A helical minibinder against a BFN domain-containing protein

This site on a BFN domain-containing protein from Desulfovibrionaceae poses a mixed chemical problem. A helix bearing alanine, methionine and leucine lies between stretches of strand and loop that expose backbone groups and polar side chains. A binder has to cover the greasy part without leaving the polar groups buried and unpaired.

The target sequence: MVEMKVYGLALDEDTQVPVLVLKDLAGNTVLPIWIGAMEAMAISLALNGVSLPRPMTHDLLLSTLQALDARVVGVDVVSLQDGTYYAEIQVRQGDALRRVDCRPSDGIALALRAEAPISVHEDVLAQAATDSLQETGTGGTPVLTTEDADKWSDMLEKLNVEETKYKM

The starting design, an 85-residue minibinder: GEEEKQMEKLLKVFLFFVEILLNQLEKADDEDDEENKQYLKEQLIVFVETMVEILQDQFPGYFGKKKVKKTLKKILLKILKVILQ

Here is the predicted structure of the unmutated complex.
């Protein structure tokens, strides 16, 4: 398992599809995951620190776990099969450690709210790299590089509503 | 106040993702992908309905405000322009 952080949300230039970008702690490995607009919005709310008066689904899920004296220990992306990523939420309740199947987008939305670590299995990273090469064959892969950082910054700035300025 | 600031942050996030969906719909139209166009139109409607429900639930005192109505009108006009092309 490789611990990774959410680096940000980006857009695929060709399709305009949101891309969840994970990066290992050293910054050497990047994993892009294409997700839907609704899923990206849930993650964006957490990344932008949007504080709502009432809980939304992922906030409610966390509160429900806490009400049962359970906590999120981590979220693992465990497999990639036929273009579908599989993830698990690790939940601790007393001495019990349980794994709950989820989409990566939901698990990561929860991990951000719970401040829990995100990890990716090495086989997933290897498979994703292989599938990217096969899909492009000639380049134009949606794999994010250091040189794509400006797109990430632009996307994050567009989503960061806290930068609204009042001068008076 | 603080509640209005959080509402404005939420609206900005909503508008950004509406624009993403509209760009996807425009691309599907340029490619003559009728199946994807219909799918994206349906997703856009669901997204806007969800946004309205969240605003009504989270900020009921602000739902009738001029700024919220102006934003929703802009979204509806953008959707209509894409659908009518």

All structures here, and all verdicts on whether a mutation helped, hurt or changed nothing, were computed rather than measured. At the start, the binder's first helix ran across the site from target S51 to D14, while its second helix lay against target M38, M41 and the loop from L52 to M56. Each variant was made from the running best.

The first variant combined K9→L, F17→I, D57→Q and Q58→F. Binder K9 had touched target V50, and F17 had covered target A37, A40, M41 and S44. Binder D57 had formed a salt bridge with target R54, while Q58 lay along target L52 to R54 and hydrogen-bonded to the R54 backbone. Predicted affinity fell, and the starting design was kept. The variant could not be placed reliably, and the loss could not be assigned to any one mutation.

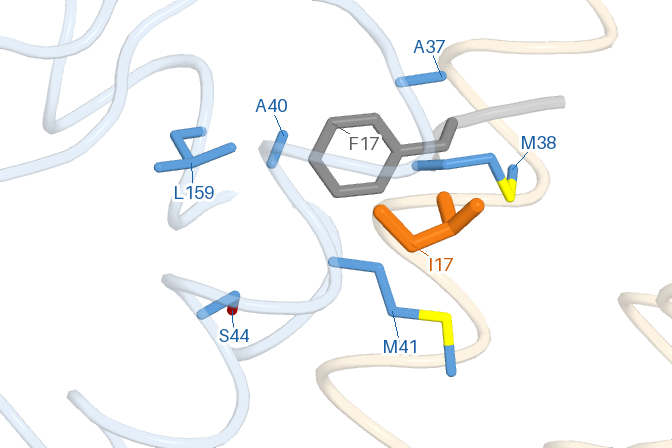
Binder F17→I near target A37, A40, M41 and S44, with the old side chain gray, the new one orange and target residues blue. In every panel, a dashed line is a polar contact in that particular model; a bond that most other predictions lack is treated as absent in the text.

L21→F enlarged a first-helix leucine that rested against target A37. The variant ranked about the same, so leucine stayed. The binder shifted and the ring only grazed A37, suggesting that the extra bulk found little to cover.

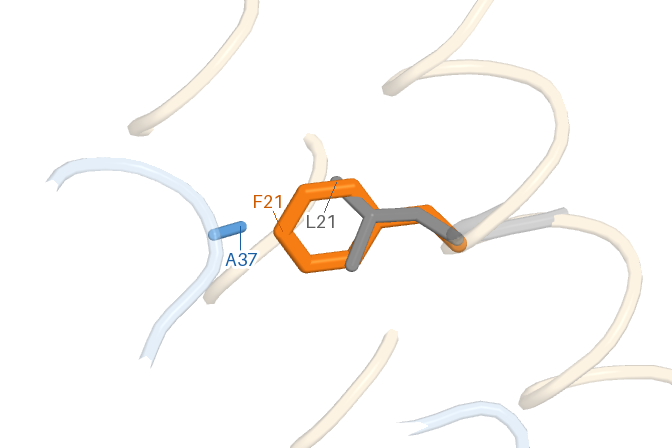
Binder L21→F beside target A37, with the old binder laid onto the new pose.

K12→L came with Q24→M. Binder K12 had no steady partner, whereas Q24 touched target Q16 and hydrogen-bonded to its backbone. Predicted binding was weaker, and the pair was dropped. No dependable pose emerged. Methionine cannot replace the amide's hydrogen bond, a plausible cause, though its effect was not separated from that of K12→L.

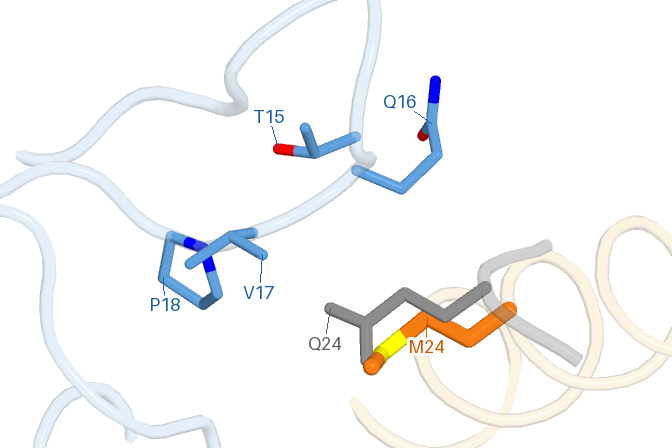
Binder Q24→M near target T15, Q16, V17 and P18.

V13→I added a carbon to a first-helix valine in contact with target L45. This ranked better and became the running best. The isoleucine kept L45 and reached target N48, and binder K9 gained a hydrogen bond to the N48 backbone. The longer side chain probably filled space against the target helix that valine had left open.

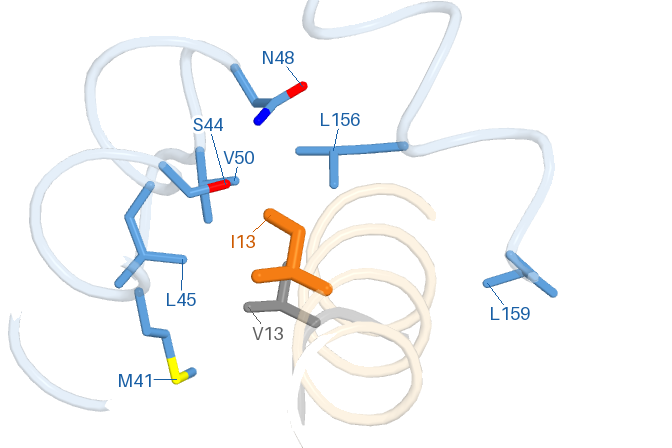
Binder V13→I among target M41, S44, L45 and N48.

N23→R replaced an asparagine further along that helix, where it lay against target Q16. Predicted affinity rose, and the arginine was carried forward with I13. It met the same Q16, so the contacts did not explain the gain. Arginine suits a helix better than asparagine does, which may have contributed.

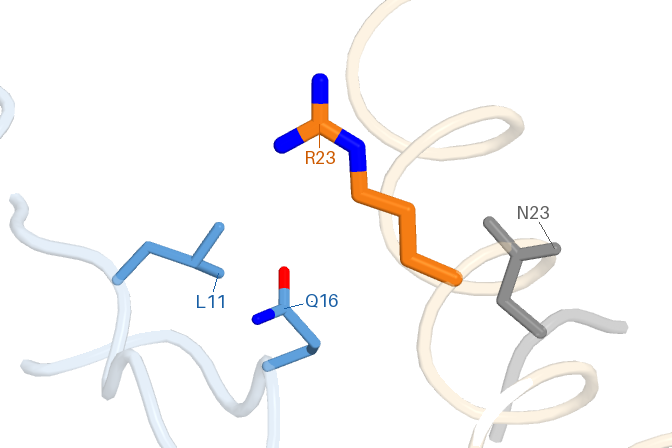
Binder N23→R near target L11 and Q16.

L10→M put a flexible, unbranched side chain where the binder's leucine touched target L45 and L52. The result ranked worse, and leucine was retained. Methionine kept both partners and added target M56, but the pose shifted. Reaching more of the target may have come at the expense of the overall fit.

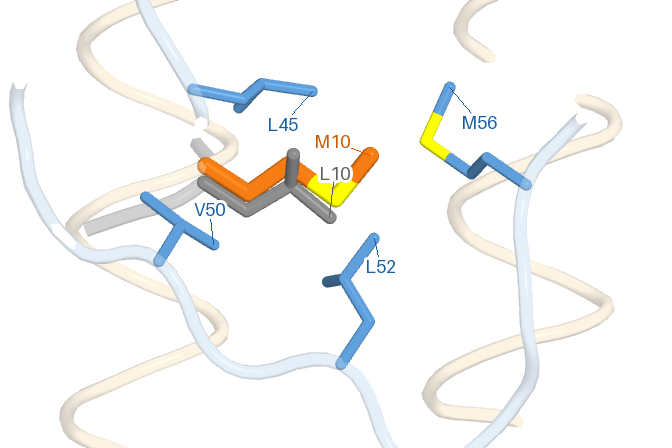
Binder L10→M among target L45, V50, L52 and M56.

Q58→D changed only the second-helix glutamine that lay along target L52, P53 and R54 and bonded to the R54 backbone. Predicted affinity fell sharply, and the mutation was discarded. The complex could no longer be modelled with confidence. Aspartate might seem a natural partner for an arginine, but it is shorter than glutamine and cannot donate a hydrogen bond, so reach and backbone pairing probably mattered more than charge.

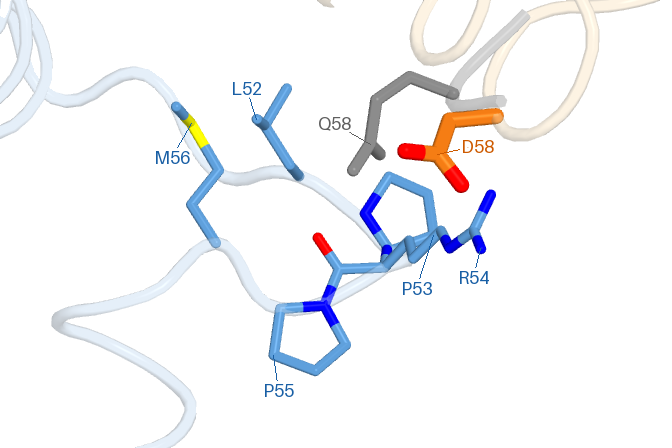
Binder Q58→D beside the target loop from L52 to M56.

The next variant carried F16→D, Q58→T, T71→Q and K74→W. In the running best, binder F16 touched W152 and M155 near the target's C terminus, and Q58 held the target loop around R54. On the binder's fourth helix, K74 met target E163 and T71 had no regular partner. Predicted binding was far weaker, and nothing was kept. In a shifted pose, T58 touched only target P53, the other new residues made no lasting contact, and binder Q6 and F59 lost their packing against the loop. Shortening residue 58 and putting a charge in place of the ring at 16 could both have contributed.

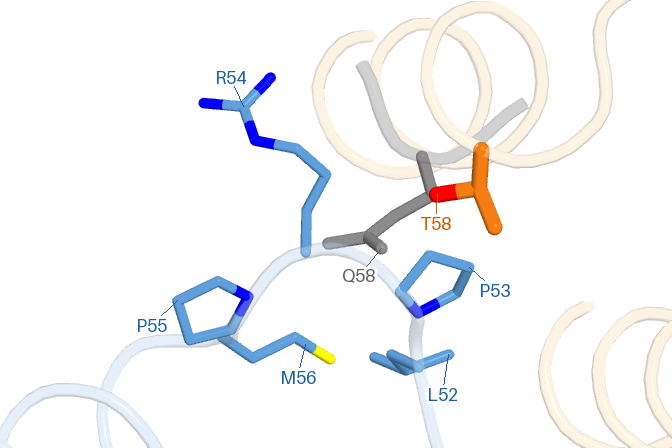
Binder Q58→T with target L52, P53, R54, P55 and M56.

K27→I was paired with Q43→E. Binder K27, late in the first helix, had touched target D14 and T15 and bonded to the D14 backbone, while Q43 on the second helix had no stable contact. The pair ranked better, and both joined the running best. I27 lay against target T15 and Q16, E43 brushed target A37, and binder I20 lost target P18. Nonpolar packing at 27 may have outweighed the lost hydrogen bond, but neither mutation was tested alone.

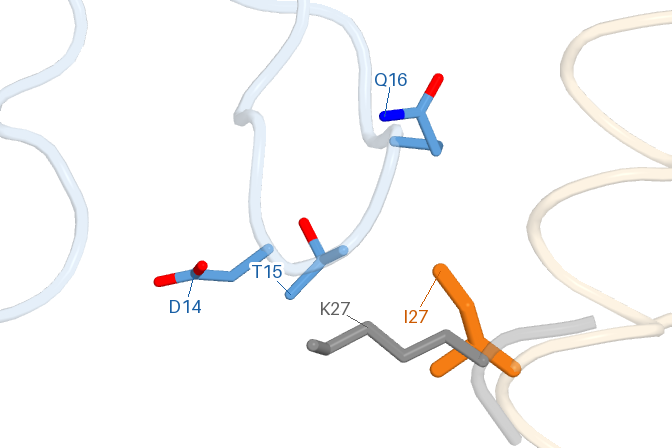
Binder K27→I near target D14, T15 and Q16.

K9→E, L21→I, I54→E and K70→Q followed. Binder K9, L21 and I54 had contacted target V50, A37 and M56, respectively, and K70 had skimmed target M168. Predicted affinity was essentially unchanged, and the running best stood. The pose moved, with I21 and E54 keeping the old partners, E9 hardly reaching V50 and Q70 lying free. Binder L10 and I20 gained packing with target L52 and P18, while binder I13 and Q58 lost target N48 and P53. These changes may have cancelled.

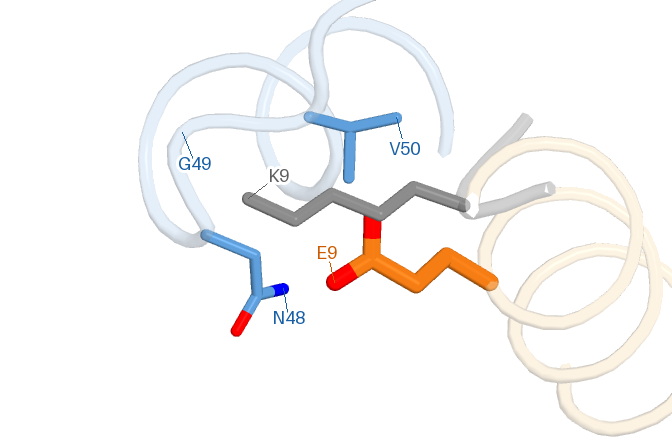
Binder K9→E beside target N48, G49 and V50.

Another variant brought together L10→E, F17→Y, R23→H and K81→S. Binder L10 had lightly touched target L45 and L52, F17 had covered target A37, A40, M41, S44 and W152, and R23 had hydrogen-bonded to target Q16. Binder K81 had no steady contact. The combination ranked far worse and was set aside. Without a trustworthy pose the cause was uncertain, but a carboxylate at 10 and a hydroxyl at 17 would both be costly to bury against nonpolar surface.

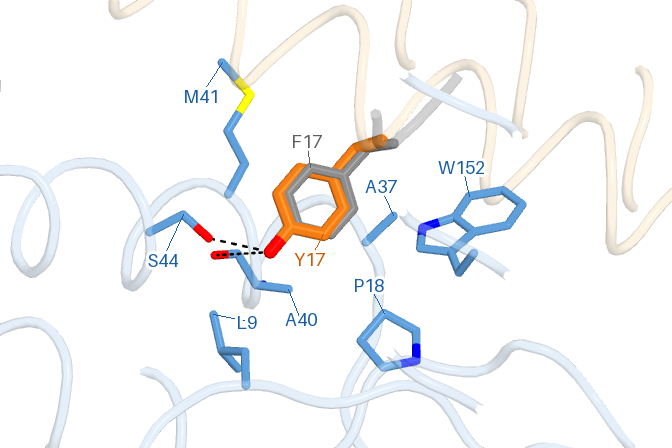
Binder F17→Y among target P18, A37, A40, M41, S44 and W152.

F17→Y appeared again with Q6→W, Q24→H and E43→I. Besides the contacts of F17 with the target helix, this involved the hydrogen bonds from binder Q6 and Q24 to the backbones of target S51 and Q16, and the glancing contact of E43 with target A37. Predicted affinity dropped steeply, leaving the running best in place. No convincing placement was found. Tyrosine was common to this variant and the previous one, but disturbing the backbone bonds at both ends of the helix could also explain the result.

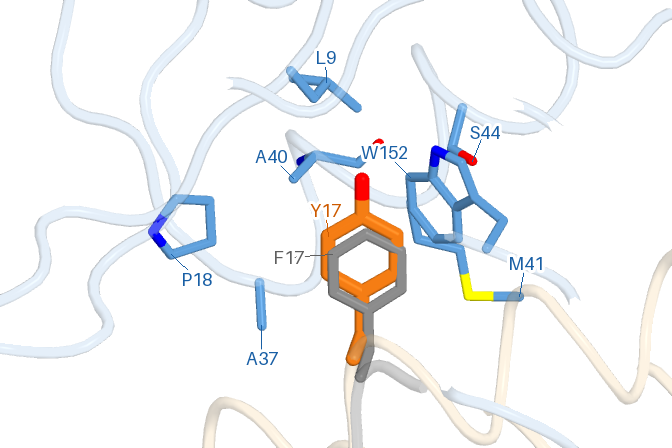
Binder F17→Y near target A37, A40, M41 and S44, with the variant laid onto the earlier design's pose.

L15→E put a charge on a first-helix position that just reached target L159 and N160. Predicted binding held level, and the mutation was not adopted. The glutamate had no consistent partner, and binder I20 regained target P18. Position 15 seemed peripheral to the interface.

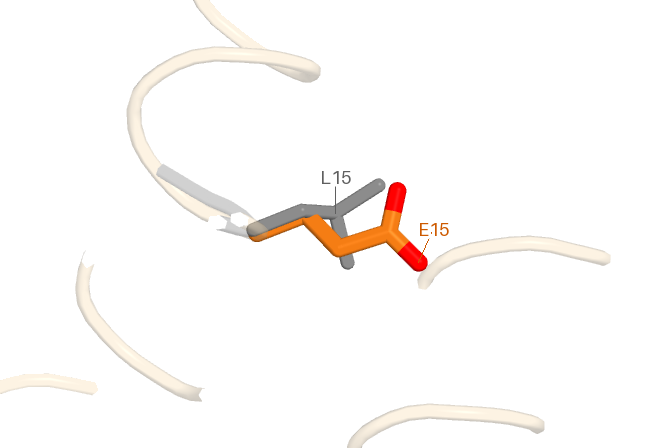
Binder L15→E, with the old binder laid onto the new pose and no target residue close enough to draw.

E8→L, F14→I, I20→S and E35→A were made together. Of the old binder residues, only I20 had a steady contact in the running best, with target L11. Predicted binding was stronger, and all four were carried forward. S20 still touched L11 and added a hydrogen bond to the target Q16 backbone, while I14 met target M41. The binder resettled, bringing its I13 against target M41 and S44 and its F16 against target L11, as F17 left target A37. Smaller side chains at 14 and 20 may have let the helix seat more closely, though the credit belongs to the set.

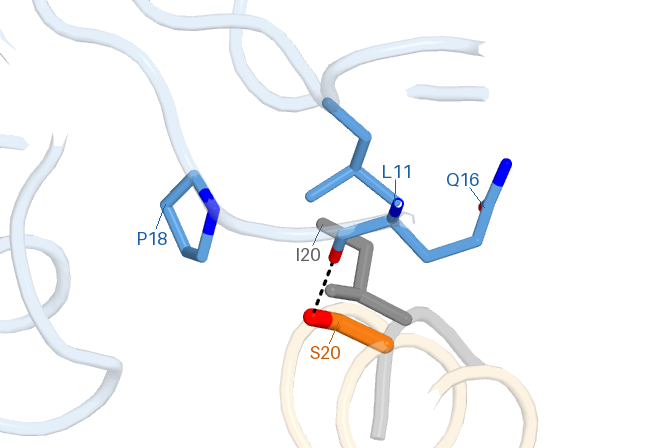
Binder I20→S near target L11, Q16 and P18.

K9→T, I13→W, Q24→Y and T50→Y came next. Binder K9 had touched target V50, I13 had sat against target M41, S44 and N48, Q24 had bonded to the target Q16 backbone, and T50 had met target M38. This variant ranked much worse and was abandoned. Its position on the target was unresolved. Three large aromatic residues may have overcrowded the interface, and the glutamine's backbone bond was probably lost too.

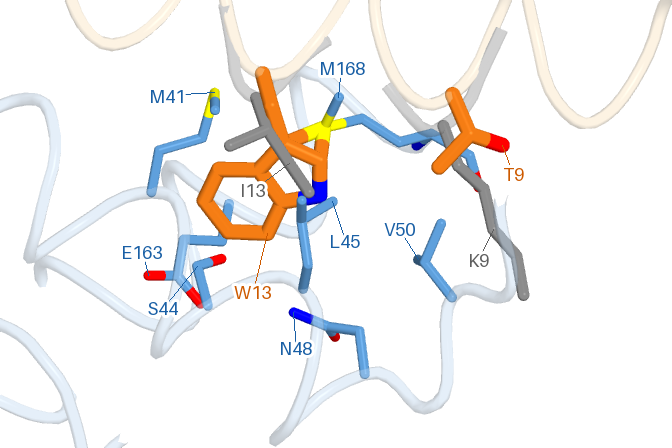
Binder I13→W and K9→T near target M41, S44, L45, N48 and V50.

E19→S and V46→Y altered residues on the binder's first and second helices, neither in regular contact with the target. There was no appreciable change in predicted affinity, and neither was kept. S19 remained free, while Y46 reached target M38. That added contact may have been too exposed to be worth much.

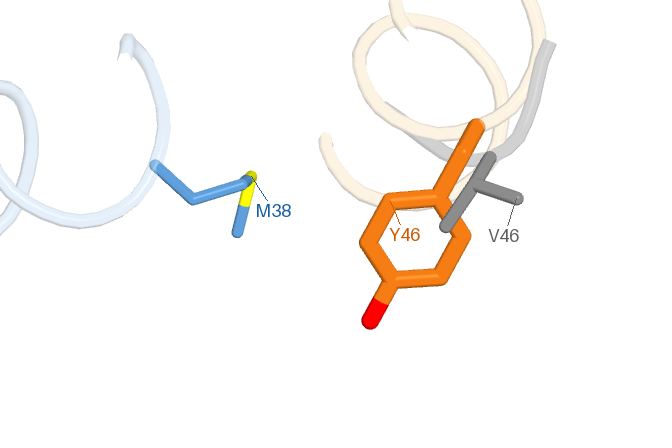
Binder V46→Y beside target M38.

E19→K and D57→G reversed the charge of the binder's free glutamate and removed the aspartate that paired with target R54. The variant ranked level with the running best, which was retained. K19 found no partner, and in a shifted pose G57 scarcely met R54. The salt bridge appeared dispensable, as such pairs often are when exposed to water, although compensation by K19 could not be excluded.

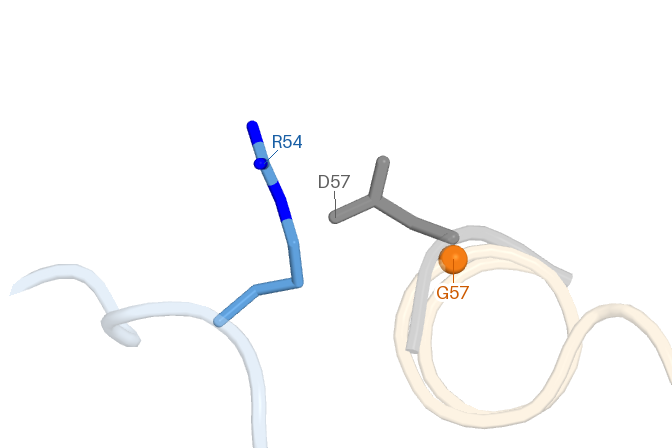
Binder D57→G beside target R54.

S20→Y replaced the binder serine that touched target L11 and bonded to the target Q16 backbone. Predicted binding became far weaker, so serine stayed. The tyrosine lay along target Q16, V17 and P18 without that bond, and the pose shifted. Binder I14, F17 and R23 lost target M41, P18 and Q16, respectively. The ring probably wedged the helix out of a position that could accommodate serine or isoleucine.

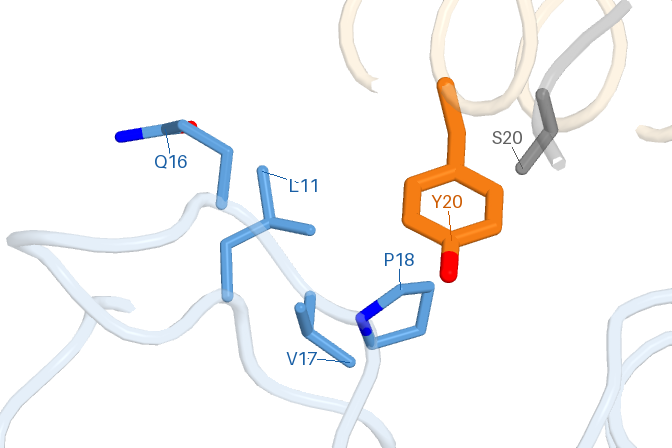
Binder S20→Y among target L11, Q16, V17 and P18.

The best design overall carried E8→L, V13→I, F14→I, I20→S, N23→R, K27→I, E35→A and Q43→E. It ranked far better than the start, and its interface was predicted with confidence.

Its sequence: GEEEKQMLKLLKIILFFVESLLRQLEIADDEDDEANKQYLKEELIVFVETMVEILQDQFPGYFGKKKVKKTLKKILLKILKVILQ

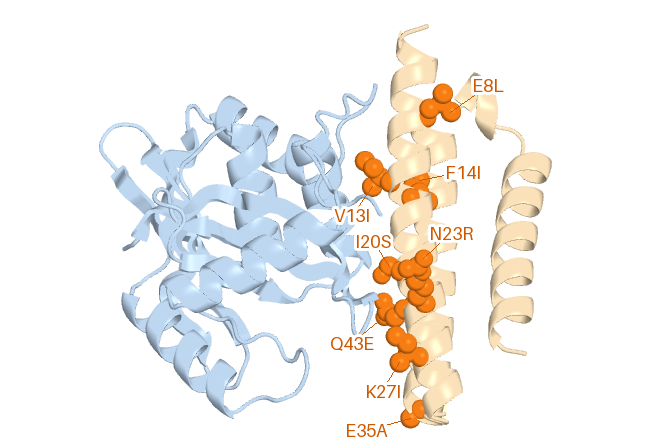
The whole final complex, with the target pale blue, the binder pale orange and side chains that differ from the start as orange spheres.

Taken together, the predictions favored a closely fitted nonpolar center. Binder I13, I14 and F17 covered the target helix around M41, F16 met target L11, and F47, T50 and M51 gathered around target M38. Isoleucine was preferred to valine at binder position 13, and leucine to methionine at 10. Every variant that replaced F17 ranked worse, though always with other mutations present.

On either side of that center, the predictions favored neutral polar side chains able to reach the target backbone: binder Q58 to target R54, Q6 to target S51, and S20 and Q24 to target Q16. The evidence was most direct for glutamine at 58 and against a large ring at 20, while Q6 and Q24 were changed only in combinations. Near target T15 and Q16, binder arginine at 23 helped on its own, and isoleucine at 27 was part of a favored pair. Binder positions 15, 19, 21, 46 and 57 tolerated substitution without clear benefit. The changes to avoid, on these predictions, were shortening Q58 and crowding position 20, and, less certainly, giving up Q24 or putting charge or much larger side chains into the nonpolar center.